A helical minibinder against a CxxC-x17-CxxC domain-containing protein

The surface that this minibinder covered on its target, a CxxC-x17-CxxC domain-containing protein, consisted mostly of helices and loops, with aromatic rings and prolines set among many arginines. All structures and binding outcomes here were predicted from modelled complexes, and none was measured.

Target sequence: MVFSDKTLVCRDCGGEFVFTAGEQEFYAEKGFENEPSRCPECRRSRRQQNNSRARAPRERKMYEVVCDQCGQMTSVPFQPNGSRPVYCPDCYRSKRRDSWG

Starting binder, 80 residues in four helices: GKAKKLLRKLRELLEDLEELRKNKNWDKFDIVEDNFLETFENYAEEKGEYFYDEFQAAYKESIYENDPYYIFYIIEYLLQ

Predicted structure:
Amino acid sequence: MVFSDKTLVCRDCGGEFVFTAGEQEFYAEKGFENEPSRCPECRRSRRQQNNSRARAPRERKMYEVVCDQCGQMTSVPFQPNGSRPVYCPDCYRSKRRDSWG
Amino acid sequence: GKAKKLLRKLRELLEDLEELRKNKNWDKFDIVEDNFLETFENYAEEKGEYFYDEFQAAYKESIYENDPYYIFYIIEYLLQ
Repeated sequence: MVFSDKTLVCRDCGGEFVFTAGEQEFYAEKGFENEPSRCPECRRSRRQQNNSRARAPRERKMYEVVCDQCGQMTSVPFQPNGSRPVYCPDCYRSKRRDSWG
Repeated sequence: GKAKKLLRKLRELLEDLEELRKNKNWDKFDIVEDNFLETFENYAEEKGEYFYDEFQAAYKESIYENDPYYIFYIIEYLLQ
């Protein structure tokens, strides 16, 4: 497949940027079906924002649950909605090793 | 279904992000991160359920603090 540079418009800053042929090859390799919506500079700014020390609550809220496979009590960092079984880390780790997908 | 394909993609992208960060390949890291976040938004729209703040915190811990325990836990929970 032959790729050629194309010019796109950044969704965040409105500036034009080049989606290079090399980047298009990388997108195809990764199976990304959409084009970039942000220029490289806005992508870097988002990474820096994510990397900032913006104060998250010092304590992570943990919810105690009983593992639906082994029955041991465990804690999860989200409130389960009851629609899915919850498994402790060991049971999740075991299921992940058994699943090749 | 479609939601589970998105979650498997998120898992794959997260593994890629960890490797790209270790290799300090920031140009490719930024591309993959943007697609990871967009894929998560698509998942949230598709299912109408998400732990947005909890997911974002776990993601930041995984990628920026090299502690991936909870993000994979959340993904595996949602894959069920």

Binder helices 1 and 2 lay against the target's N-terminal half, around F26, F32 and R47, while helices 3 and 4 reached target R60, F78 and Y92. Each variant was made from the best design so far and compared with it.

The first variant, L20Y with E76N, appeared in the model to bind the target better. In helix 1, L20 had lacked a steady partner, whereas the tyrosine lay against target F26 and hydrogen-bonded to K30. In helix 4, E76 had only grazed target Y92 and R96, whereas the asparagine hydrogen-bonded to Y92 and rested against W100. Either mutation could have supplied the gain, and both were carried forward.

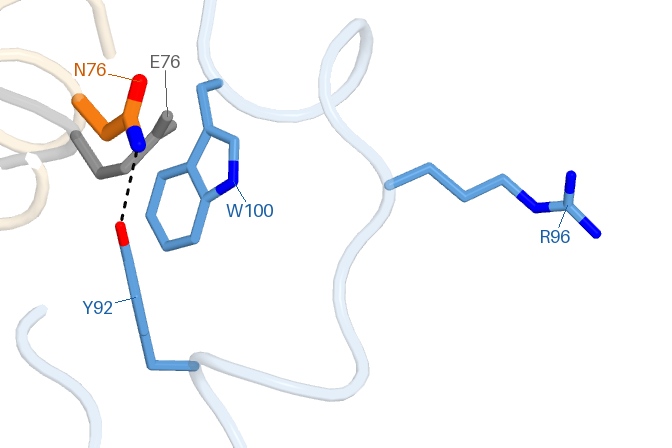
E76N, with the old side chain in gray, the new one in orange, and target Y92, R96 and W100 in blue. Here and below, any dashes link polar atoms that lie close in one sampled model; the text counts only contacts that most of the models share.

The predicted consequence of Q80L was a loss in binding. The binder's terminal glutamine had touched target R84, P85 and W100 and hydrogen-bonded to the P85 backbone. Leucine, whose side chain cannot form hydrogen bonds, kept only W100, suggesting that the amide helped anchor this end. Q80 stayed.

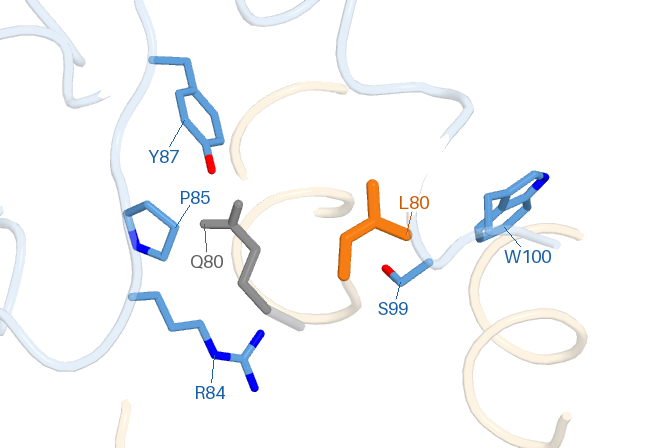
Q80L beside target R84, P85 and W100.

Computed binding deteriorated sharply after E33Q and I74K, and both were dropped. The glutamine in helix 2 gained a hydrogen bond to target N50, but the lysine in helix 4 hardly reached target F78, against which I74 had nestled. A charge at a hydrophobic contact was a plausible cost, although neither mutation was tested alone.

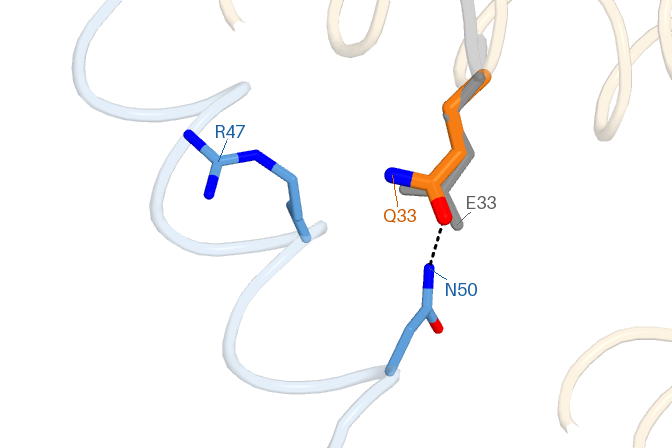
Binder E33Q with target R47 and N50.

Y20K with I31M yielded a binder predicted to be about equivalent to the best design so far, and neither was adopted. The lysine gave up the tyrosine's contacts and put a positive charge near target K30. The methionine in helix 2 kept target F26 and Y27 while trading F32 for E23. The mutations may have offset each other, or both may have mattered little.

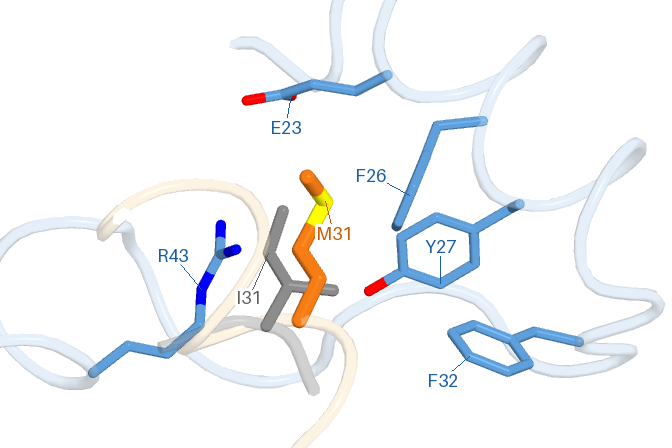
I31M among target E23, F26, Y27 and F32.

After E61D and N76D, the binder showed a loss in predicted affinity, so the pair was discarded. D61 in helix 3 preserved the salt bridge to target R60, and D76 still engaged target Y92 and W100. These contacts did not explain the result, although binder W26 lost its hold on target R47 elsewhere.

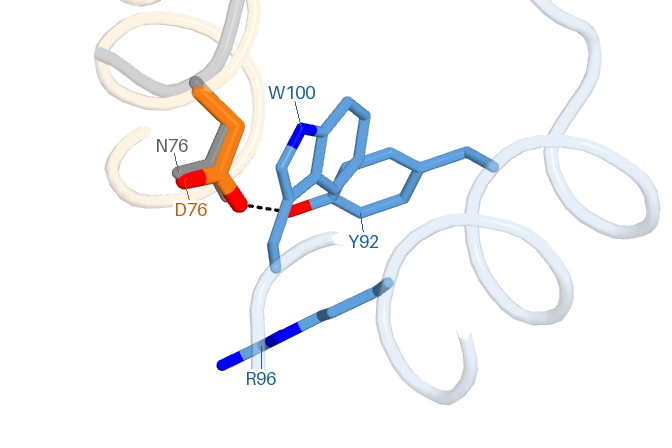
N76D near target Y92, R96 and W100.

Once D16N and Y70L were introduced, modelled binding became weaker. Removing the charge at position 16 in helix 1 broke a salt bridge to target K30. In helix 4, the smaller leucine kept target P77 but no longer reached M62. Either loss could have mattered, and neither mutation was kept.

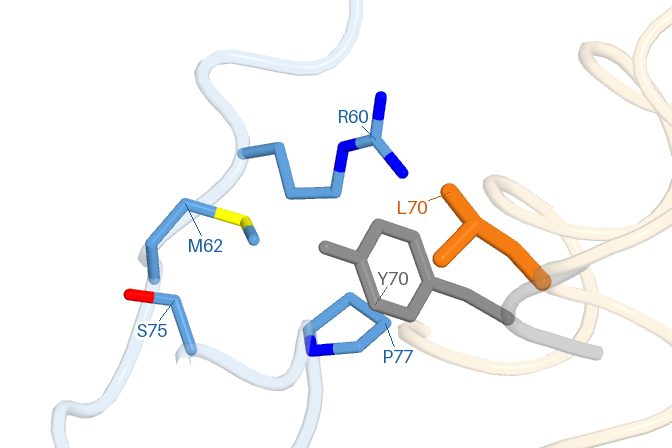
Y70L with target R60, M62 and P77.

Y70E with N76D appeared to leave the binder worse at binding in the model, and was set aside. The glutamate formed a salt bridge to target R60 and stayed against P77, but lost M62. The aspartate held target Y92 and lost W100. A new salt bridge was evidently no guarantee of a net gain.

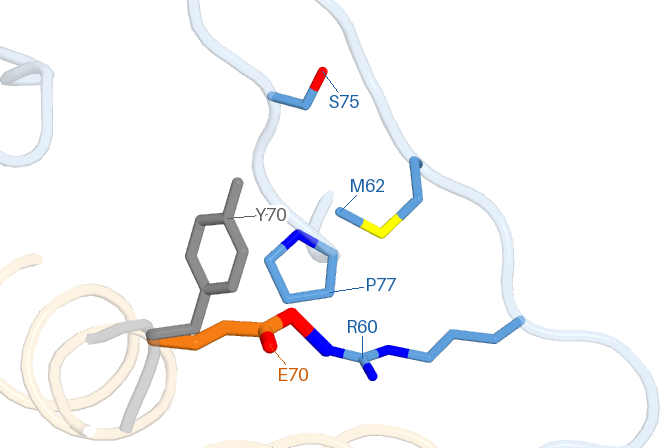
Y70E beside target R60, M62 and P77.

For E65R with Q80Y, the computed result was a large loss in binding, and both were rejected. Position 65 in helix 3 only skimmed the target before and after. The terminal tyrosine lost the hydrogen bond to the target P85 backbone and merely brushed N81 and R84. The whole binder also shifted, with its W26 and D30 losing packing against target R47, so the damage may have been widely spread.

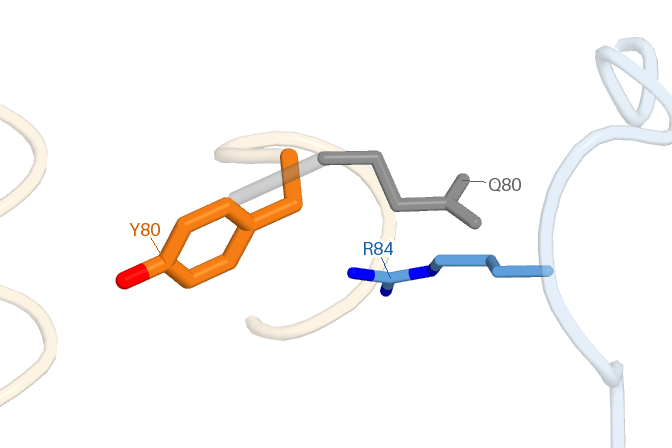
Q80Y near target R84, with the old binder laid onto the new pose.

Predicted binding remained comparable after K28R and F72M. Arginine in helix 2 leaned on target F26 as lysine had, plausibly because both have long aliphatic stems. Position 72 in helix 4 stayed at the fringe of target Y92. The best design so far was unchanged.

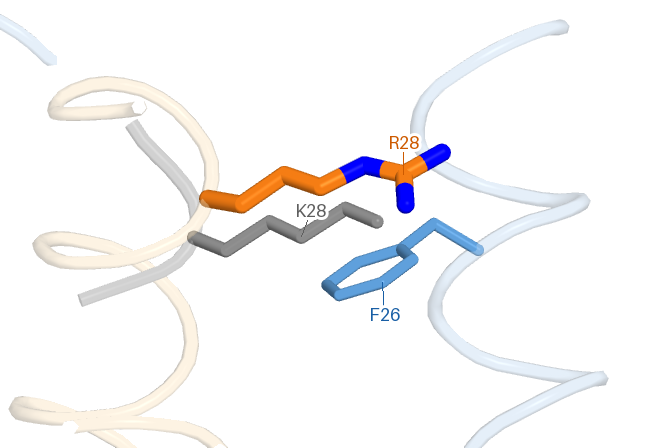
K28R beside target F26.

E54M yielded a looser binder in the prediction and was not kept. Both side chains lay against target F78 from helix 3, so the local contact offered no explanation. Farther away, binder Y77 parted from target P85 and binder Q80 from target W100. Greater hydrophobicity beside an aromatic ring was not enough to help.

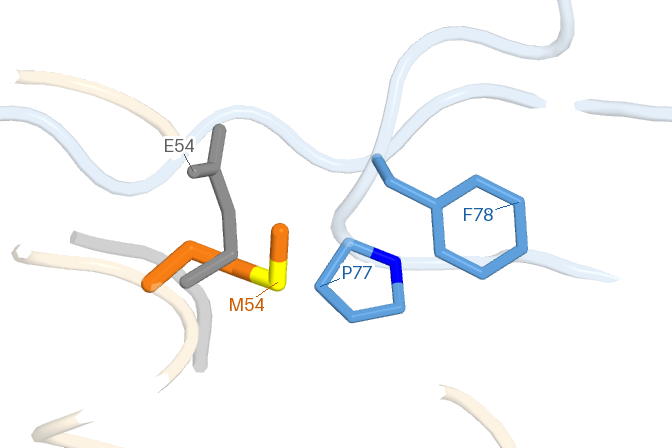
E54M with target P77 and F78.

With E61K and Y70F, expected affinity fell below that of the best design so far, and the pair was dropped. The charge reversal removed the salt bridge to target R60, while phenylalanine kept target M62 and P77 and added R60. The broken bridge was a plausible cause, but its effect could not be separated from that of the missing tyrosine hydroxyl.

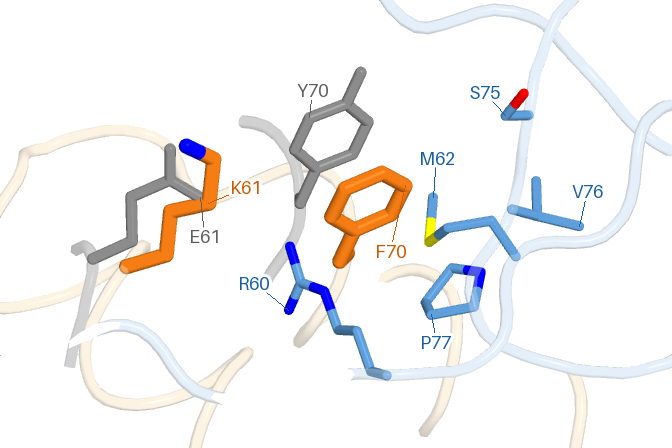
Y70F and E61K near target R60, M62 and P77.

Once N35D and E38N were made, the design became a tighter binder in the model. Both sat in helix 2. D35 kept the contact with target F32 and added a hydrogen bond to N34. Binder E38 had scarcely reached target N34, but the shorter asparagine settled against it and hydrogen-bonded to target S37 and the E35 backbone. Binder D34 also gained hydrogen bonds to the backbone of target S37 and R38. Short polar side chains seemed to suit this target loop, despite some lost packing elsewhere, and both mutations joined the best design so far.

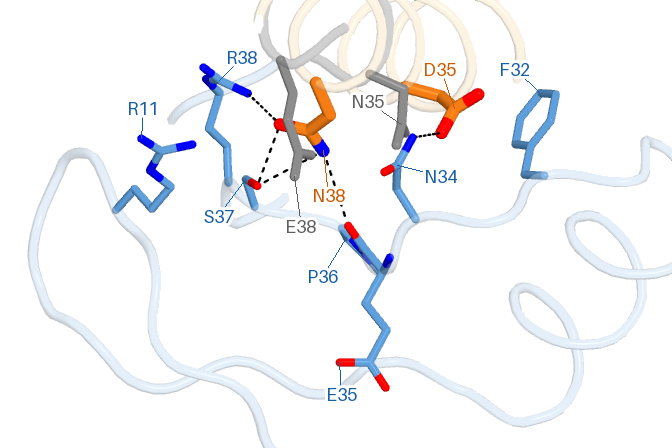
Binder E38N and N35D along target F32, N34, E35, S37 and R38.

In the model, A57V with F72L left the binder far worse at binding, and neither was retained. Position 57 in helix 3 and position 72 made only glancing target contacts before and after, which did not explain so large an effect. In helix 1, binder R8 and R11 lost contact with target G101 and R97, respectively, perhaps reflecting a change in how the helices sat together.

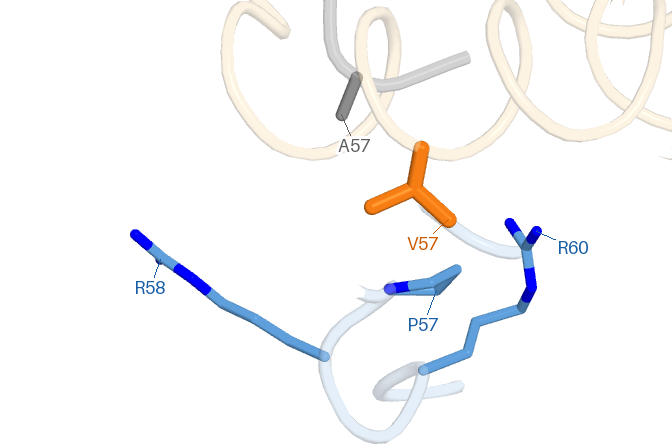
A57V near target P57, R58 and R60.

The computed effect of D16F was a loss in binding. The ring could lie along target K30 but could not replace the aspartate's salt bridge to it. Because this mutation came alone, it suggested more directly that charge pairing suited the site better than hydrophobic bulk. D16 stayed.

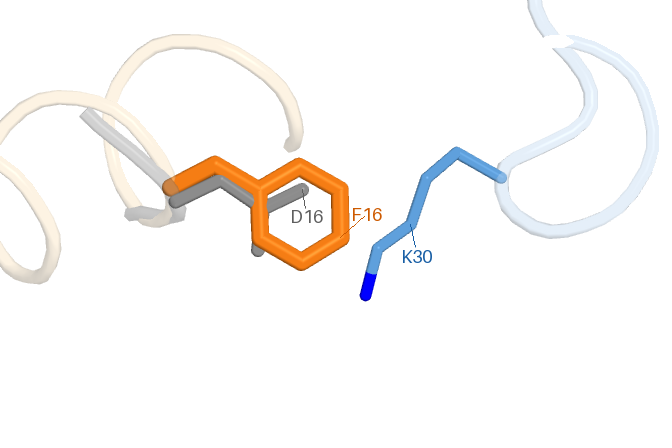
D16F beside target K30.

Predicted binding deteriorated greatly after Y69F, so the tyrosine in helix 4 was retained. Phenylalanine touched the same target residues, P89, Y92 and R93, leaving no local explanation. Distant contacts changed, including the loss of binder R8's bond to the target G101 backbone, so the hydroxyl may have mattered indirectly.

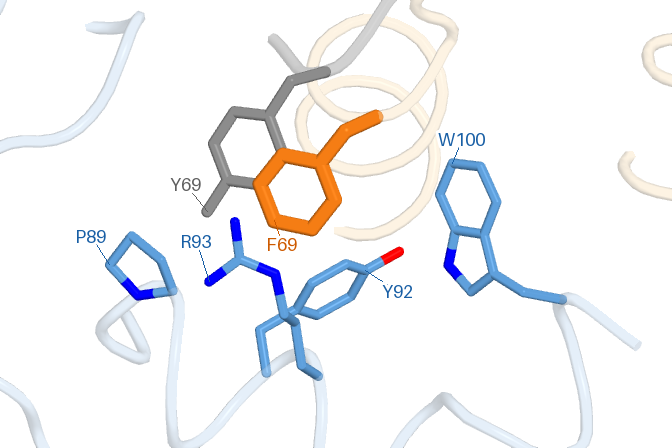
Y69F among target P89, Y92 and R93.

D16E with Y73D yielded a far looser binder in the model and was discarded. Glutamate preserved the salt bridge to target K30. Y73 in helix 4 had fitted against target V76, F78 and Y92 and hydrogen-bonded to the Y87 backbone, whereas aspartate kept only Y92. Losing the ring looked costly, although this variant did not isolate it.

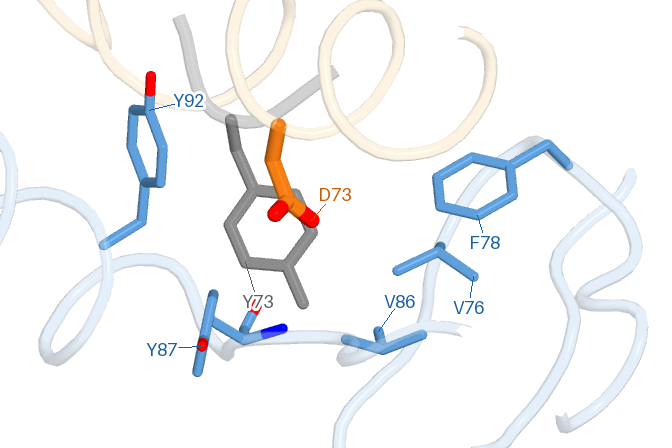
Y73D with target V76, F78, Y87 and Y92.

After D34V and L79V, predicted affinity fell steeply, and both were rejected. The binder could no longer be placed reliably, so its new contacts were unknown. D34 had formed a salt bridge to target R38, bonded to the S37 and R38 backbone and touched P36 and R43, while L79 in helix 4 had only grazed target W100 and G101. Valine could not supply the aspartate's polar interactions, but a contribution from L79V remained possible.

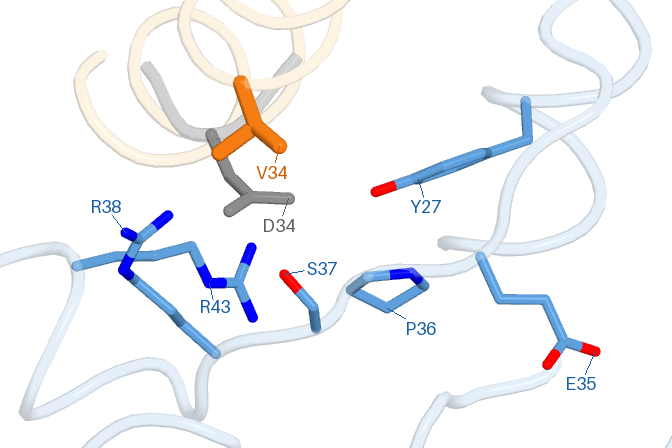
Binder D34V near target P36, S37, R38 and R43.

Once K28R and Y50N were introduced, the design became a weaker binder in the prediction, and neither was kept. R28 again preserved the contact with target F26, but the short asparagine in the binder's loop lost the tyrosine's hydrogen bond to target N81. The earlier tolerance of K28R hinted at Y50N, though that comparison involved another background and partner mutation.

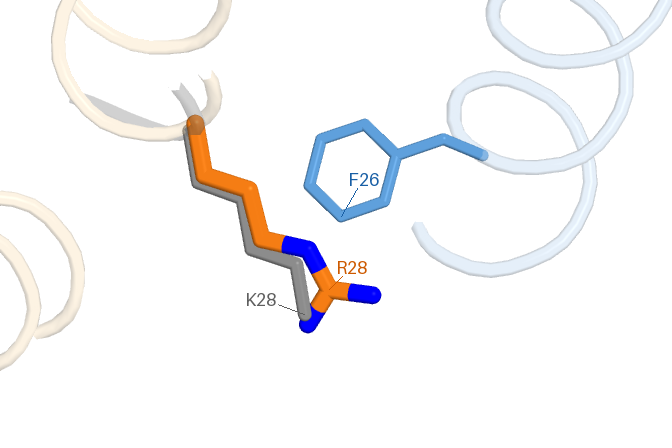
K28R with target F26.

K9Q appeared to leave the binder better at binding in the model, and it was carried forward. The lysine in helix 1 had touched target F32 and hydrogen-bonded to the K30 backbone, whereas glutamine only brushed target E33. These contacts did not explain the gain, though shedding a positive charge may have helped against an arginine-rich target.

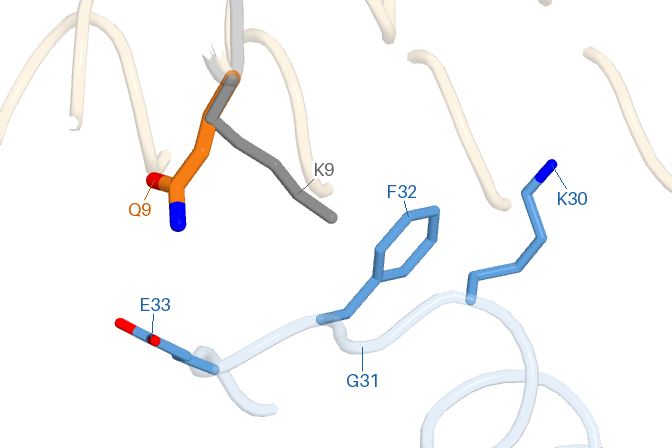
K9Q near target K30, F32 and E33.

The best design overall combined K9Q, L20Y, N35D, E38N and E76N. It was predicted to bind far better than the starting design, with a confidently modelled interface.

Final sequence: GKAKKLLRQLRELLEDLEEYRKNKNWDKFDIVEDDFLNTFENYAEEKGEYFYDEFQAAYKESIYENDPYYIFYIINYLLQ

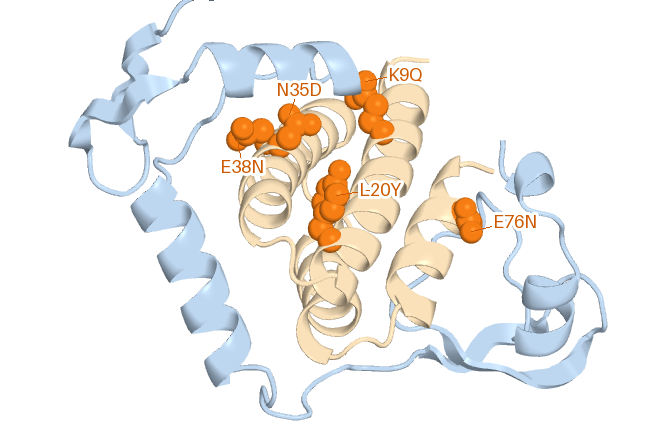
The final complex, with the target in pale blue, the binder in pale orange and the side chains that differ from the start as orange spheres.

Against this target, the predictions favored short polar side chains at binder positions 34, 35 and 38, hydrogen-bonding to the target loop from N34 to R38. Beside them, hydrophobic binder residues L13, I31 and V32 covered the patch formed by target F26, Y27 and F32. Acidic binder residues D16 and E61 paired with target K30 and R60, and glutamine was preferred to lysine at binder position 9.

Along helix 4, the favored design kept tyrosines at 69, 70, 73 and 77 and isoleucine at 74, covering the target around P77, F78, P89 and Y92. Of these, only Y69 was tested alone, and even removing its hydroxyl was costly. Neutral amides at binder positions 76 and 80 supplied hydrogen bonds to target Y92 and the P85 backbone. The predictions disfavored the hydrophobic replacements tried at binder D16, E54 and Q80 and, on the less direct evidence of paired mutations, valine at 34, a positive charge at 61 and new charges on the contact face of helix 4.